# Designing an antibody Fv against N-(5'-phosphoribosyl)anthranilate isomerase

The surface this binder covers is a helical stretch, a bit of loop and a neighbouring strand. It belongs to N-(5'-phosphoribosyl)anthranilate isomerase from Rhodobacterales, of which the sequence here may be a single domain.

Target: MPLPLPAPDANLKSLPVGPFGPAPTNPGWAAALFDSRAARKGGILRRAVRDVDREIGRAAFLDEVRKRGFHCLECAGQFIIICNAGQIRIVC

Starting Fv: VH: EVKLVESGGGLVQPGGSLRLSCATSGFTSKDDGKAWVRQPPGKALEWLAFIDNELDINTTDYSASVKGRFTISRDNSQSILYLQMNTLRAEDSATYYCARGDEGINTFVYWGQGTLVTVSA VL: QVLMTQTPLSLPVSLGDQASISCRSSQSPVDSNGKVFREWYLQKPGQSPKLLIYKASNRASGVPDRFSGSGSGTDFTLKISRVEAEDLGVYYCFQDSVDTDTFGGGTKLEIK

Co-folded model of the target and the binder:
């Protein structure tokens, strides 16, 4: 993998340490995702885990899923988010 | 310059079929979903169909008035939205608009100029 | 089925007047996470619709602050504090909720 481009300077009062320290959280990212029409209609979203980690962080994202009563599956580096409270049954 | 252009409208007999196209250009971000909306002459706007952005699993949605007769689809490689209209009726005569969402707004910000469909015996 | 009733059908005004346009739906527009998806569009003669208000009360880019949206439950309202000539045309409400995507029937704002 090539090295990432330098990030723009953060305007935060304290900055993360290390070459790939925590990125600034994008707290609106999940809200915008779940405001999409697909999510509002109880649909199924697919997002790469690495993108979720970069944009909001895994833990914060899963909290957003839980507070809405949705379901999240992880498979092969992808999150599958089921934007409804329906029962999940693994059929195969 | 961002632009949506509908095409494919015209005169068609009842029971016929027509495919509308909506070419999009000038956008630098992925869309937040696209829709077809129609307006019969002198009447109100009517939402017809919606298709989610390319990242989501397979969501389309239709108004009851067209479900089973119309199919929304997209070709993301060419940035074209389609509406396949089958079993056309006189009440389907209208100007057909395509519309696109924008990131963060989650409704239709950009509209084309419309293409006229006339279904007449 | 969800019905959208928009009133009035025609609203004659003098320039500078306040105007108020109402929509009522037979079903609440609140989605499963408490969000409200109600929009207002303006269509001027010979033009495509233009977004004015999204998510009940947010003005779209370039929309003057004399436009405001509000509402509760099944009722929502667009207000124009001082009507100008460029505000004339047909206004449509739109609801994007779990069970419906529909436009209201339109309100023609016109000079008295």
């Amino acid at each position: 993998m090539p090295l990432p481009l330098p990030a723009p300077d953060a305007n935060l009062k304290s900055l993360p340490v290390g070459p790939f320290g925590p990125a600034p959280t994008n707290p609106g990212w999940a809200a915008a995702l779940f405001d999409s029409r697909a999510a509002r209609k109880g649909g199924i979203l697919r997002r790469a885990v690495r993108d979720v980690d970069r944009e909001i962080g895994r833990a914060a994202f899963l909290d957003e899923v839980r507070k809405r009563g949705f379901h999240c599956l992880e498979c092969a580096g992808q999150f599958i988010i089921i934007c409804n409270a329906g029962q999940i049954r693994i059929v195969c | 310059e961002v632009k949506l252009v509908e095409s494919g409208g015209g005169l068609v007999q009842p029971g016929g079929s027509l495919r509308l196209s909506c070419a999009t250009s000038g956008f630098t971000s992925k869309d937040d979903g696209k829709a077809w909306v129609r307006q019969p002459p002198g009447k109100a706007l009517e939402w017809l169909a919606f298709i989610d952005n390319e990242l989501d699993i397979n969501t389309t949605d239709y108004s009851a008035s067209v479900k089973g007769r119309f199919t929304i689809s997209r070709d993301n490689s060419q940035s074209i939205l389609y509406l396949q209209m089958n079993t056309l009726r006189a009440e389907d005569s209208a100007t057909y608009y395509c519309a696109r969402g924008d990131e963060g707004i989650n409704t239709f910000v950009y509209w084309g100029q419309g293409t006229l469909v006339t279904v007449s015996a | 089925q969800v019905l959208m009733t928009q009133t009035p059908l025609s609203l004659p005004v003098s320039l500078g007047d306040q105007a108020s346009i109402s929509c009522r739906s037979s079903q609440s527009p609140v989605d499963s996470n408490g969000k409200v998806f109600r929009e207002w569009y303006l269509q001027k003669p010979g033009q495509s619709p233009k977004l004015l208000i999204y998510k009940a009360s947010n003005r779209a880019s370039g929309v003057p602050d004399r436009f405001s949206g509000s509402g509760s439950g099944t009722d929502f309202t667009l207000k124009i504090s001082r009507v100008e000539a460029e505000d004339l045309g047909v206004y449509y409400c739109f609801q994007d909720s779990v069970d419906t995507d529909t436009f209201g029937g339109g309100t023609k704002l016109e000079i008295k």

All structures and binding effects below come from computation, not from experiment. HC and LC denote the binder's heavy and light chains, and numbering runs sequentially along each chain, not by an antibody scheme. Each round edits the best design so far and is compared with it.

## Round 1: HC L55D and LC T100Y

With HC L55D and LC T100Y installed, the Fv is predicted to be a superior binder. The starting design has no reliable placement on the target, whereas now the backbone of HC D55, in CDR-H2, hydrogen bonds to target R46 on the strand. LC Y100, in CDR-L3, makes no lasting contact. An acid plausibly suits this arginine-rich strand, but neither edit is tested alone. Both are carried forward.

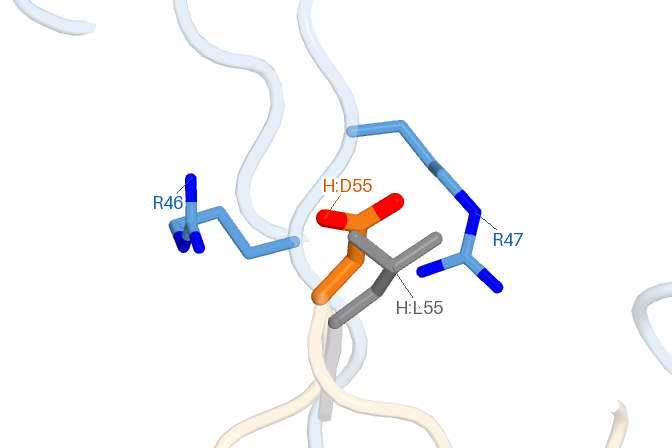
HC L55D beside target R46 and R47, with the old side chain gray, the new one orange and target residues blue. The close-ups each come from a single predicted structure, whose polar contacts are dashed; a bond that most other predictions lack is treated as absent in the text.

## Round 2: LC D96W

Predicted binding by the LC D96W variant trails that of the best design so far. LC D96, in CDR-L3, forms salt bridges with target R37 and R40 on the helix, and its backbone hydrogen bonds to R40. With tryptophan, the complex can no longer be placed with confidence. Lost charge pairing and added bulk may both contribute.

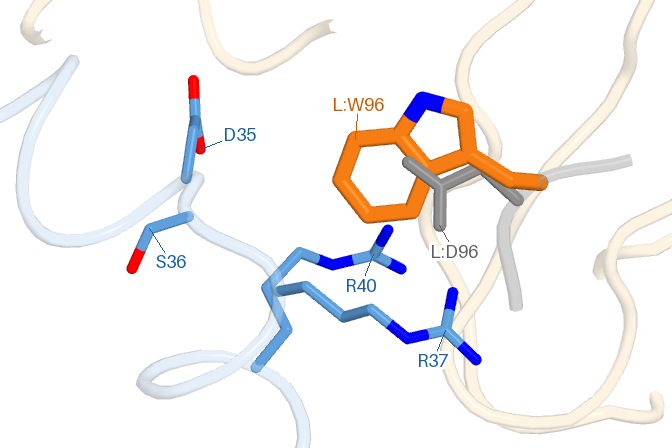
LC D96W with target D35, S36, R37 and R40.

## Round 3: LC K35N and LC D96W

With LC K35N and LC D96W, the model appears to bind the target less tightly, and its position is again uncertain. LC K35, in CDR-L1, forms a salt bridge with target D35 that neutral asparagine cannot make. Since LC D96W is unfavorable alone, the cost of LC K35N remains unknown.

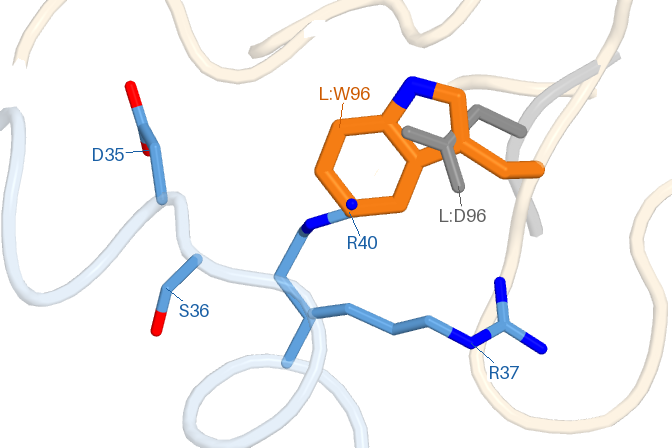
LC D96W near target D35, R37 and R40, with the variant laid onto the earlier pose.

## Round 4: HC F50Y and LC S97D

The variant with HC F50Y and LC S97D behaves in the prediction about like the best design so far. Either aromatic ring at HC 50, in CDR-H2, rests against target R37. LC S97 only grazes target R37 and R40, and the aspartate finds no steady partner despite its complementary charge. HC N106 gains contact with target D35, but neither edit is kept.

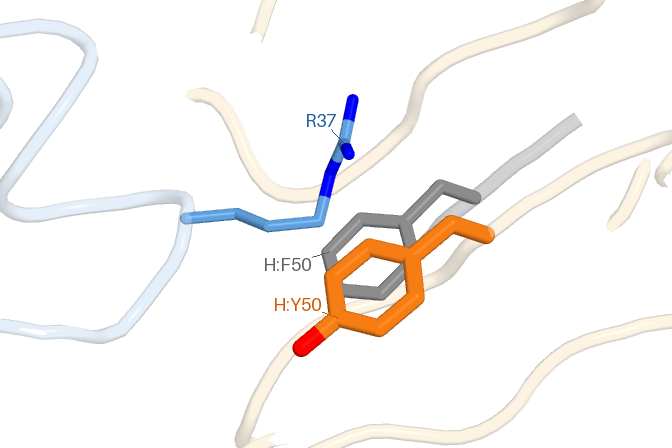
HC F50Y beside target R37.

## Round 5: LC D101V

LC D101V is likely an improvement, by the prediction. This CDR-L3 position trades a salt bridge with target R37 for a glancing contact. Around target D35, HC N106 in CDR-H3 gains packing and LC K55 loses it. The contacts do not readily explain the gain, though R37 already has LC D96 and may not need another acid here. The edit is carried forward.

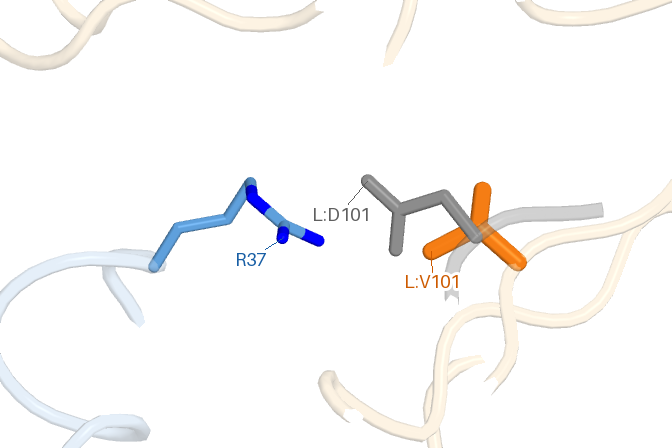
LC D101V beside target R37.

## Round 6: HC D55F and HC D56N

With HC D55F and HC D56N installed, the Fv is expected to be a roughly equivalent binder. HC 55 exchanges its salt bridge with target R46 for ring packing and a backbone-to-backbone hydrogen bond. HC 56 stays against target L45, reaches A38, and swaps its salt bridge with R47 for a hydrogen bond. The pose shifts, and gains and losses may cancel. Neither edit is kept.

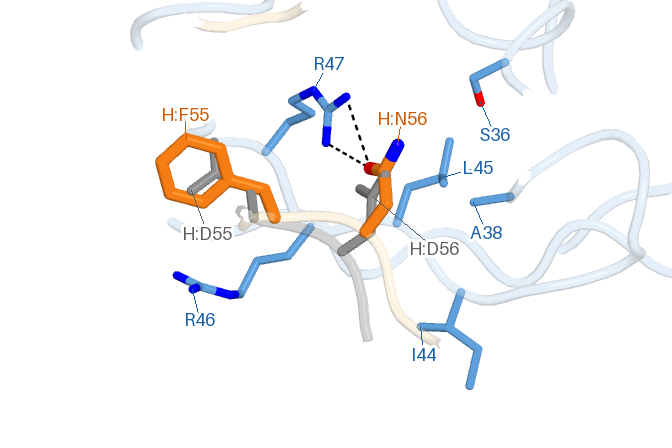
HC D55F and HC D56N with target A38, L45, R46 and R47.

## Round 7: HC D56N and HC I57L

Predicted binding with HC D56N and HC I57L far surpasses that of the best design so far. Replacing the salt bridge to target R47, HC N56 hydrogen bonds to both S36 and R47 while nestling against A38 and L45. A neutral amide may suit this partly nonpolar spot better than a charge. HC L57 still leans on target I44, without the backbone hydrogen bond that isoleucine makes.

Nearby, HC D52 hydrogen bonds to the backbone of target A38, the HC D55 backbone bonds to R47, and HC T59 moves from K41 to A38. HC D56N brings no net gain with its round 6 partner, so the credit here belongs to the pair. Both edits are carried forward.

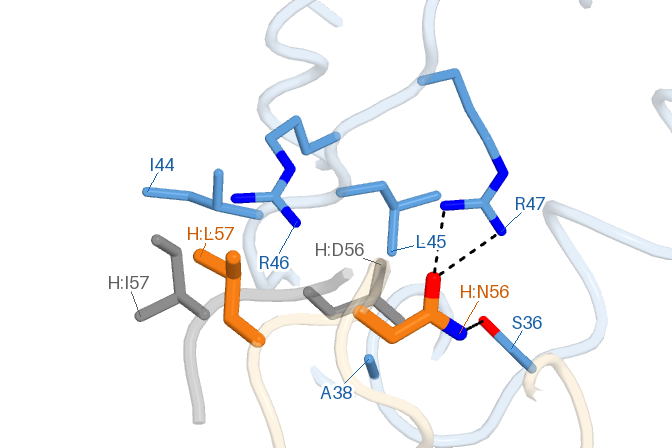
HC D56N and HC I57L with target S36, A38, I44, L45 and R47.

## Round 8: HC D55R and HC N56Y

With HC D55R and HC N56Y, the model appears to bind far less tightly and has no dependable pose. Arginine puts a positive charge where HC D55 pairs with target R46, and tyrosine may be too large for the place HC N56 fills between A38 and L45. Either could be responsible.

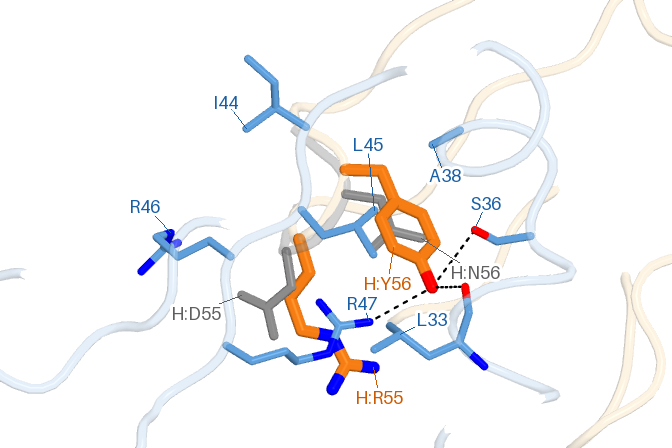
HC D55R and HC N56Y with target S36, A38, L45, R46 and R47.

## Round 9: LC P29L

Variant LC P29L behaves as a compromised binder in the prediction. Neither residue at this CDR-L1 position steadily touches the target, so the effect is presumably indirect, perhaps through loop shape. HC T59 leaves target A38, and the backbone hydrogen bonds from HC T60 to K41 and LC V98 to R37 disappear, although LC D99 gains one to K41.

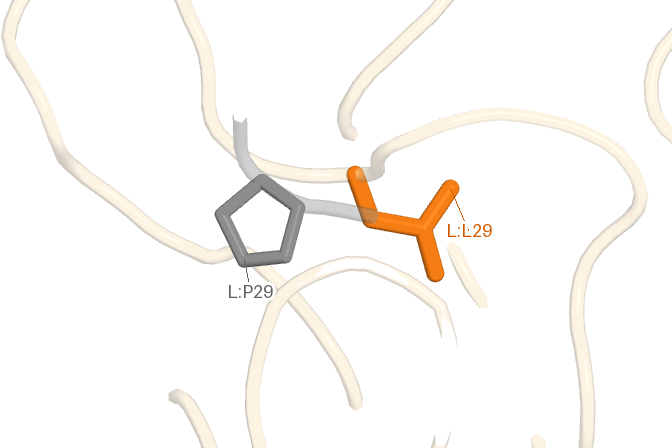
LC P29L, with no target residue close enough to draw.

## Round 10: HC D52F and LC D96W

HC D52F with LC D96W is predicted to be a large setback, leaving the binder's position unresolved. Phenylalanine cannot reproduce the hydrogen bond from HC D52 to the target A38 backbone, and tryptophan again removes the salt bridges to R37 and R40. The share due to HC D52F is not isolated.

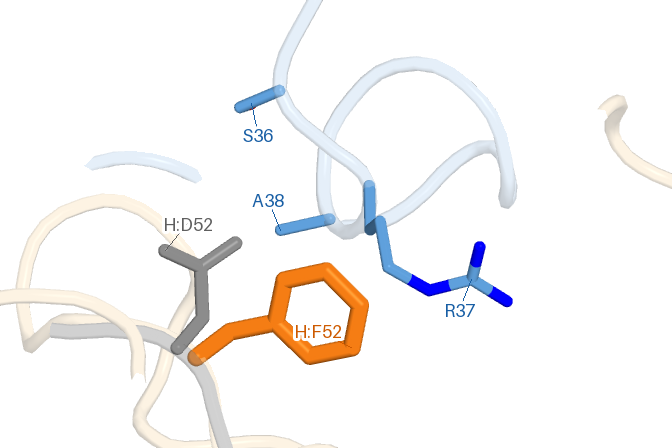
HC D52F near target S36, R37 and A38, with the variant laid onto the earlier pose.

## Round 11: HC D55G

With HC D55G installed, the Fv is predicted to be about an equivalent binder. Glycine gives up the salt bridge with target R46 but retains the backbone hydrogen bonds to R46 and R47. HC T59 and HC T60 lose their contacts with target A38 and K41. HC 55 thus seems to work mainly through its backbone, which fits the tolerance of phenylalanine in round 6. Aspartate stays.

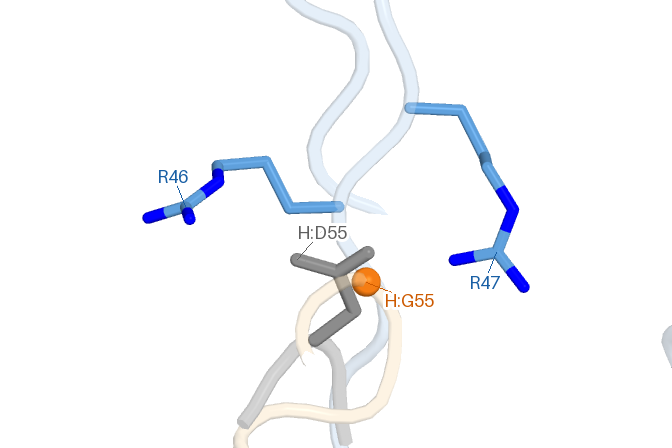
HC D55G beside target R46 and R47.

## Round 12: HC D52F and LC D96S

Computed binding with HC D52F and LC D96S falls far behind that of the best design so far, and no trustworthy pose emerges. As in round 10, the side chains that bond to target A38, R37 and R40 are replaced. Serine is small, so bulk at LC 96 cannot be the whole explanation, though HC D52F clouds the comparison.

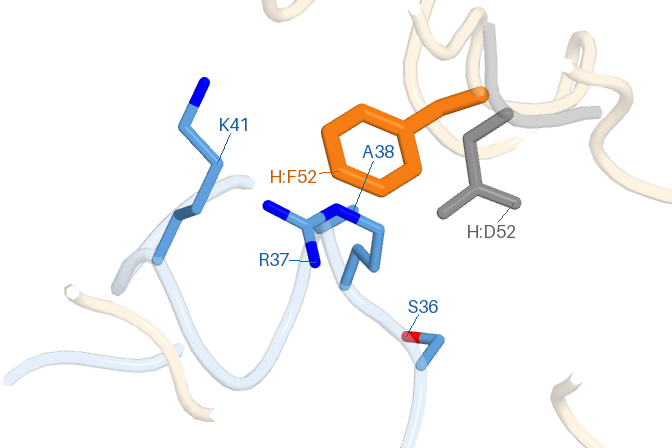
HC D52F near target R37, A38 and K41, with the variant laid onto the earlier pose.

## Round 13: HC T59P and LC D96G

With HC T59P and LC D96G, the model appears to bind much less tightly, in a shifted pose. Proline still touches target A38, but neighbouring HC T60 loses its backbone hydrogen bond to K41. LC G96 offers only a backbone bond to target R40 in place of the salt bridges. Large and small replacements alike point to a need for the LC 96 charge, though proline may contribute here.

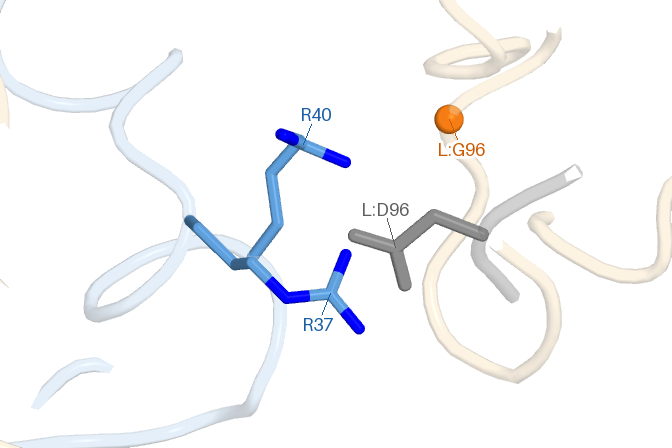
LC D96G beside target R37 and R40.

## Round 14: LC N33Y

Variant LC N33Y is modelled as roughly equal to the best design so far. Where asparagine has no regular partner, tyrosine reaches from CDR-L1 to lie against target R40 and F70 and hydrogen bond to the C83 backbone. LC D31 pairs with target R40 and HC D61 contacts R37, while HC D55 loses its salt bridge to R46. The wider footprint brings no clear predicted gain, and the edit is dropped.

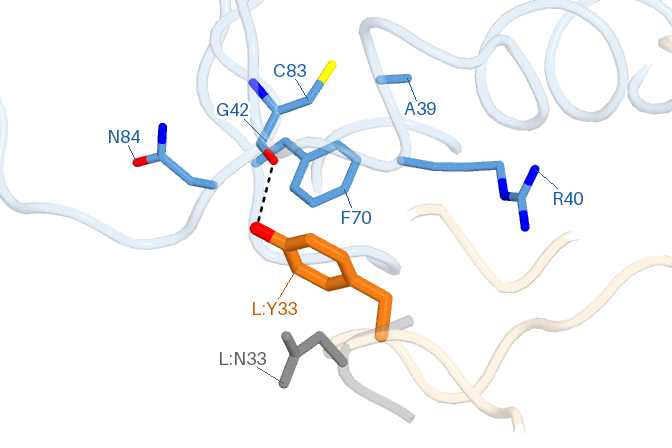
LC N33Y with target R40, F70 and C83, with the old binder laid onto the new pose.

## Round 15: HC D52N and HC E54P

HC D52N with HC E54P is predicted to be a major setback, with no reliable docking. Asparagine may not match the HC D52 hydrogen bond to the target A38 backbone. HC E54 only brushes target R46, but proline could distort CDR-H2 just before it meets the strand. The effects cannot be separated.

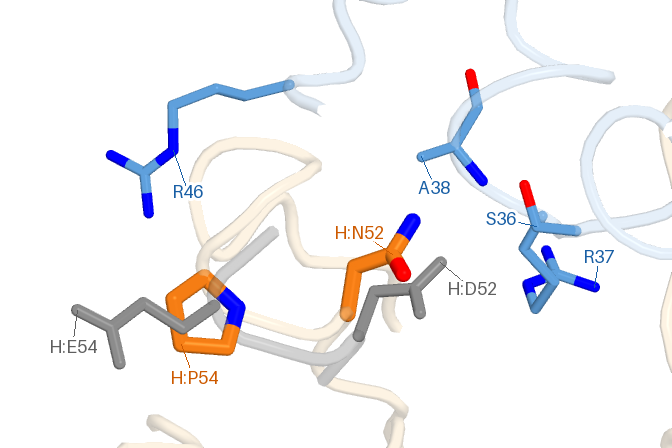
HC D52N and HC E54P near target A38 and R46, with the variant laid onto the earlier pose.

## Round 16: HC F50E and LC F37Y

With HC F50E and LC F37Y installed, the Fv is expected to be an inferior binder. HC 50 trades ring packing on target R37 for a salt bridge. LC Y37, in CDR-L1, keeps phenylalanine's contacts with target D35 and R40 and adds a hydrogen bond to D35.

Despite some new packing elsewhere, the bonds from HC D52 to target A38, HC T60 to K41 and HC D55's side chain to R46 are lost, and HC E103 approaches the like-charged target E55. As round 5 also suggests, more acid around R37 need not help, though either edit could be at fault.

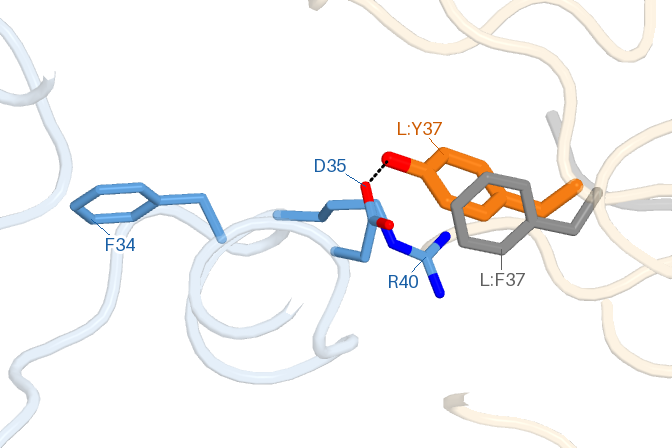
LC F37Y with target F34, D35 and R40.

## Round 17: HC N53S

Predicted binding by the HC N53S variant surpasses that of the best design so far. Neither side chain makes a persistent target contact, so the contacts do not explain the result. Serine may help CDR-H2 hold its shape next to HC D52. The edit is carried forward.

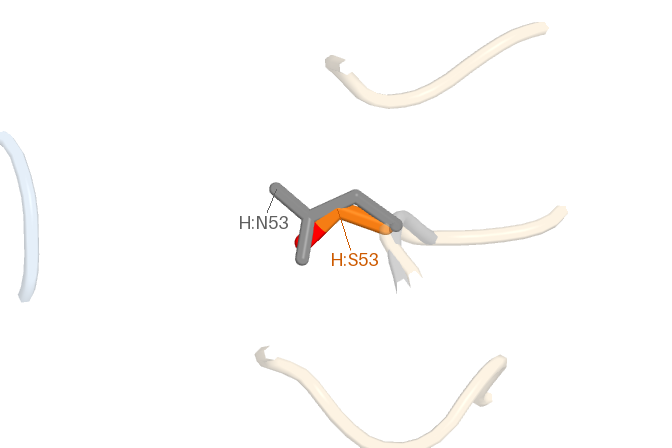
HC N53S, with no target residue close enough to draw.

## Round 18: HC D55G and LC S97T

With HC D55G and LC S97T, the model appears to bind less tightly. Glycine repeats the contact changes of round 11. Threonine, unlike serine, just reaches target R40, while LC K35 loses its backbone hydrogen bond to that residue. HC D55G alone is about neutral in round 11, which casts suspicion on LC S97T or the combination, but HC N53S has been added since. Neither edit is kept.

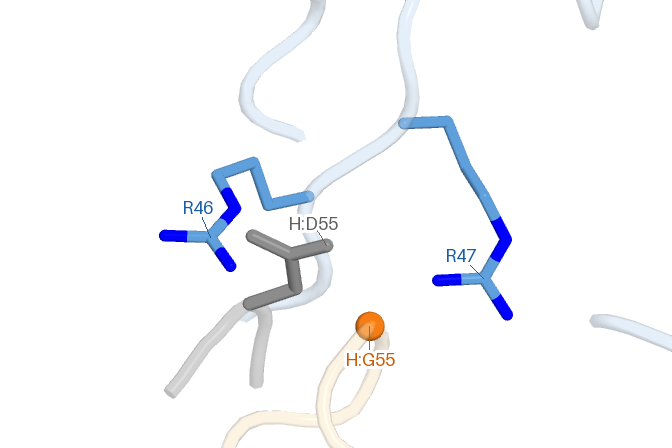
HC D55G beside target R46 and R47.

## The final design

The best design overall is that of round 17, carrying HC N53S, L55D, D56N and I57L with LC T100Y and D101V. It is predicted to bind far better than the start, with a confidently modelled interface.

Final Fv: VH: EVKLVESGGGLVQPGGSLRLSCATSGFTSKDDGKAWVRQPPGKALEWLAFIDSEDNLNTTDYSASVKGRFTISRDNSQSILYLQMNTLRAEDSATYYCARGDEGINTFVYWGQGTLVTVSA VL: QVLMTQTPLSLPVSLGDQASISCRSSQSPVDSNGKVFREWYLQKPGQSPKLLIYKASNRASGVPDRFSGSGSGTDFTLKISRVEAEDLGVYYCFQDSVDYVTFGGGTKLEIK

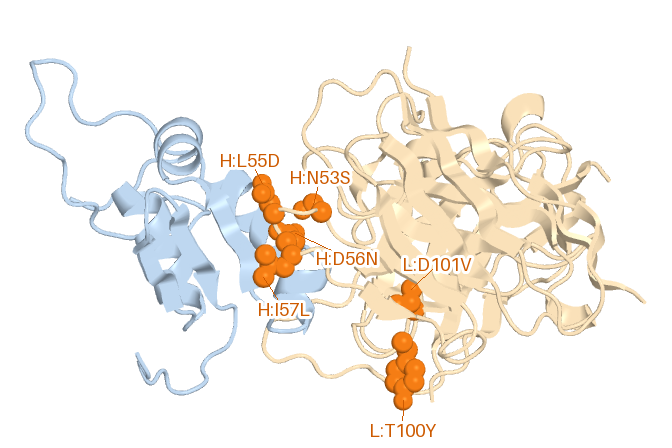
The final complex, with the target pale blue, the binder pale orange and side chains that differ from the start as orange spheres.

## What this target wants

On the helix, the predictions favor an aspartate at LC 96 pairing with target R37 and R40, and every variant lacking it fares worse. Aromatic rings at HC 50 and LC 37 rest against those arginines, and framework residue HC D61 pairs with target R37 and K41. Target D35 is met by LC K35, LC K55 and HC N106, whose separate contributions are untested.

Toward the strand, the predictions favor a compact amide at HC 56 together with leucine at HC 57, covering target L45 and I44. HC 55 mainly supplies backbone hydrogen bonds and tolerates glycine. HC D52, bonded to the target A38 backbone, is worth retaining, although it is only ever changed alongside another residue. Serine at HC 53 and valine at LC 101 are favored despite little or no contact.

The predictions argue against replacing LC P29 with leucine and, less cleanly because the edits come in pairs, against prolines at HC 54 or 59 and arginine with tyrosine at HC 55 and 56. They give no support to adding acids simply because the surface is basic.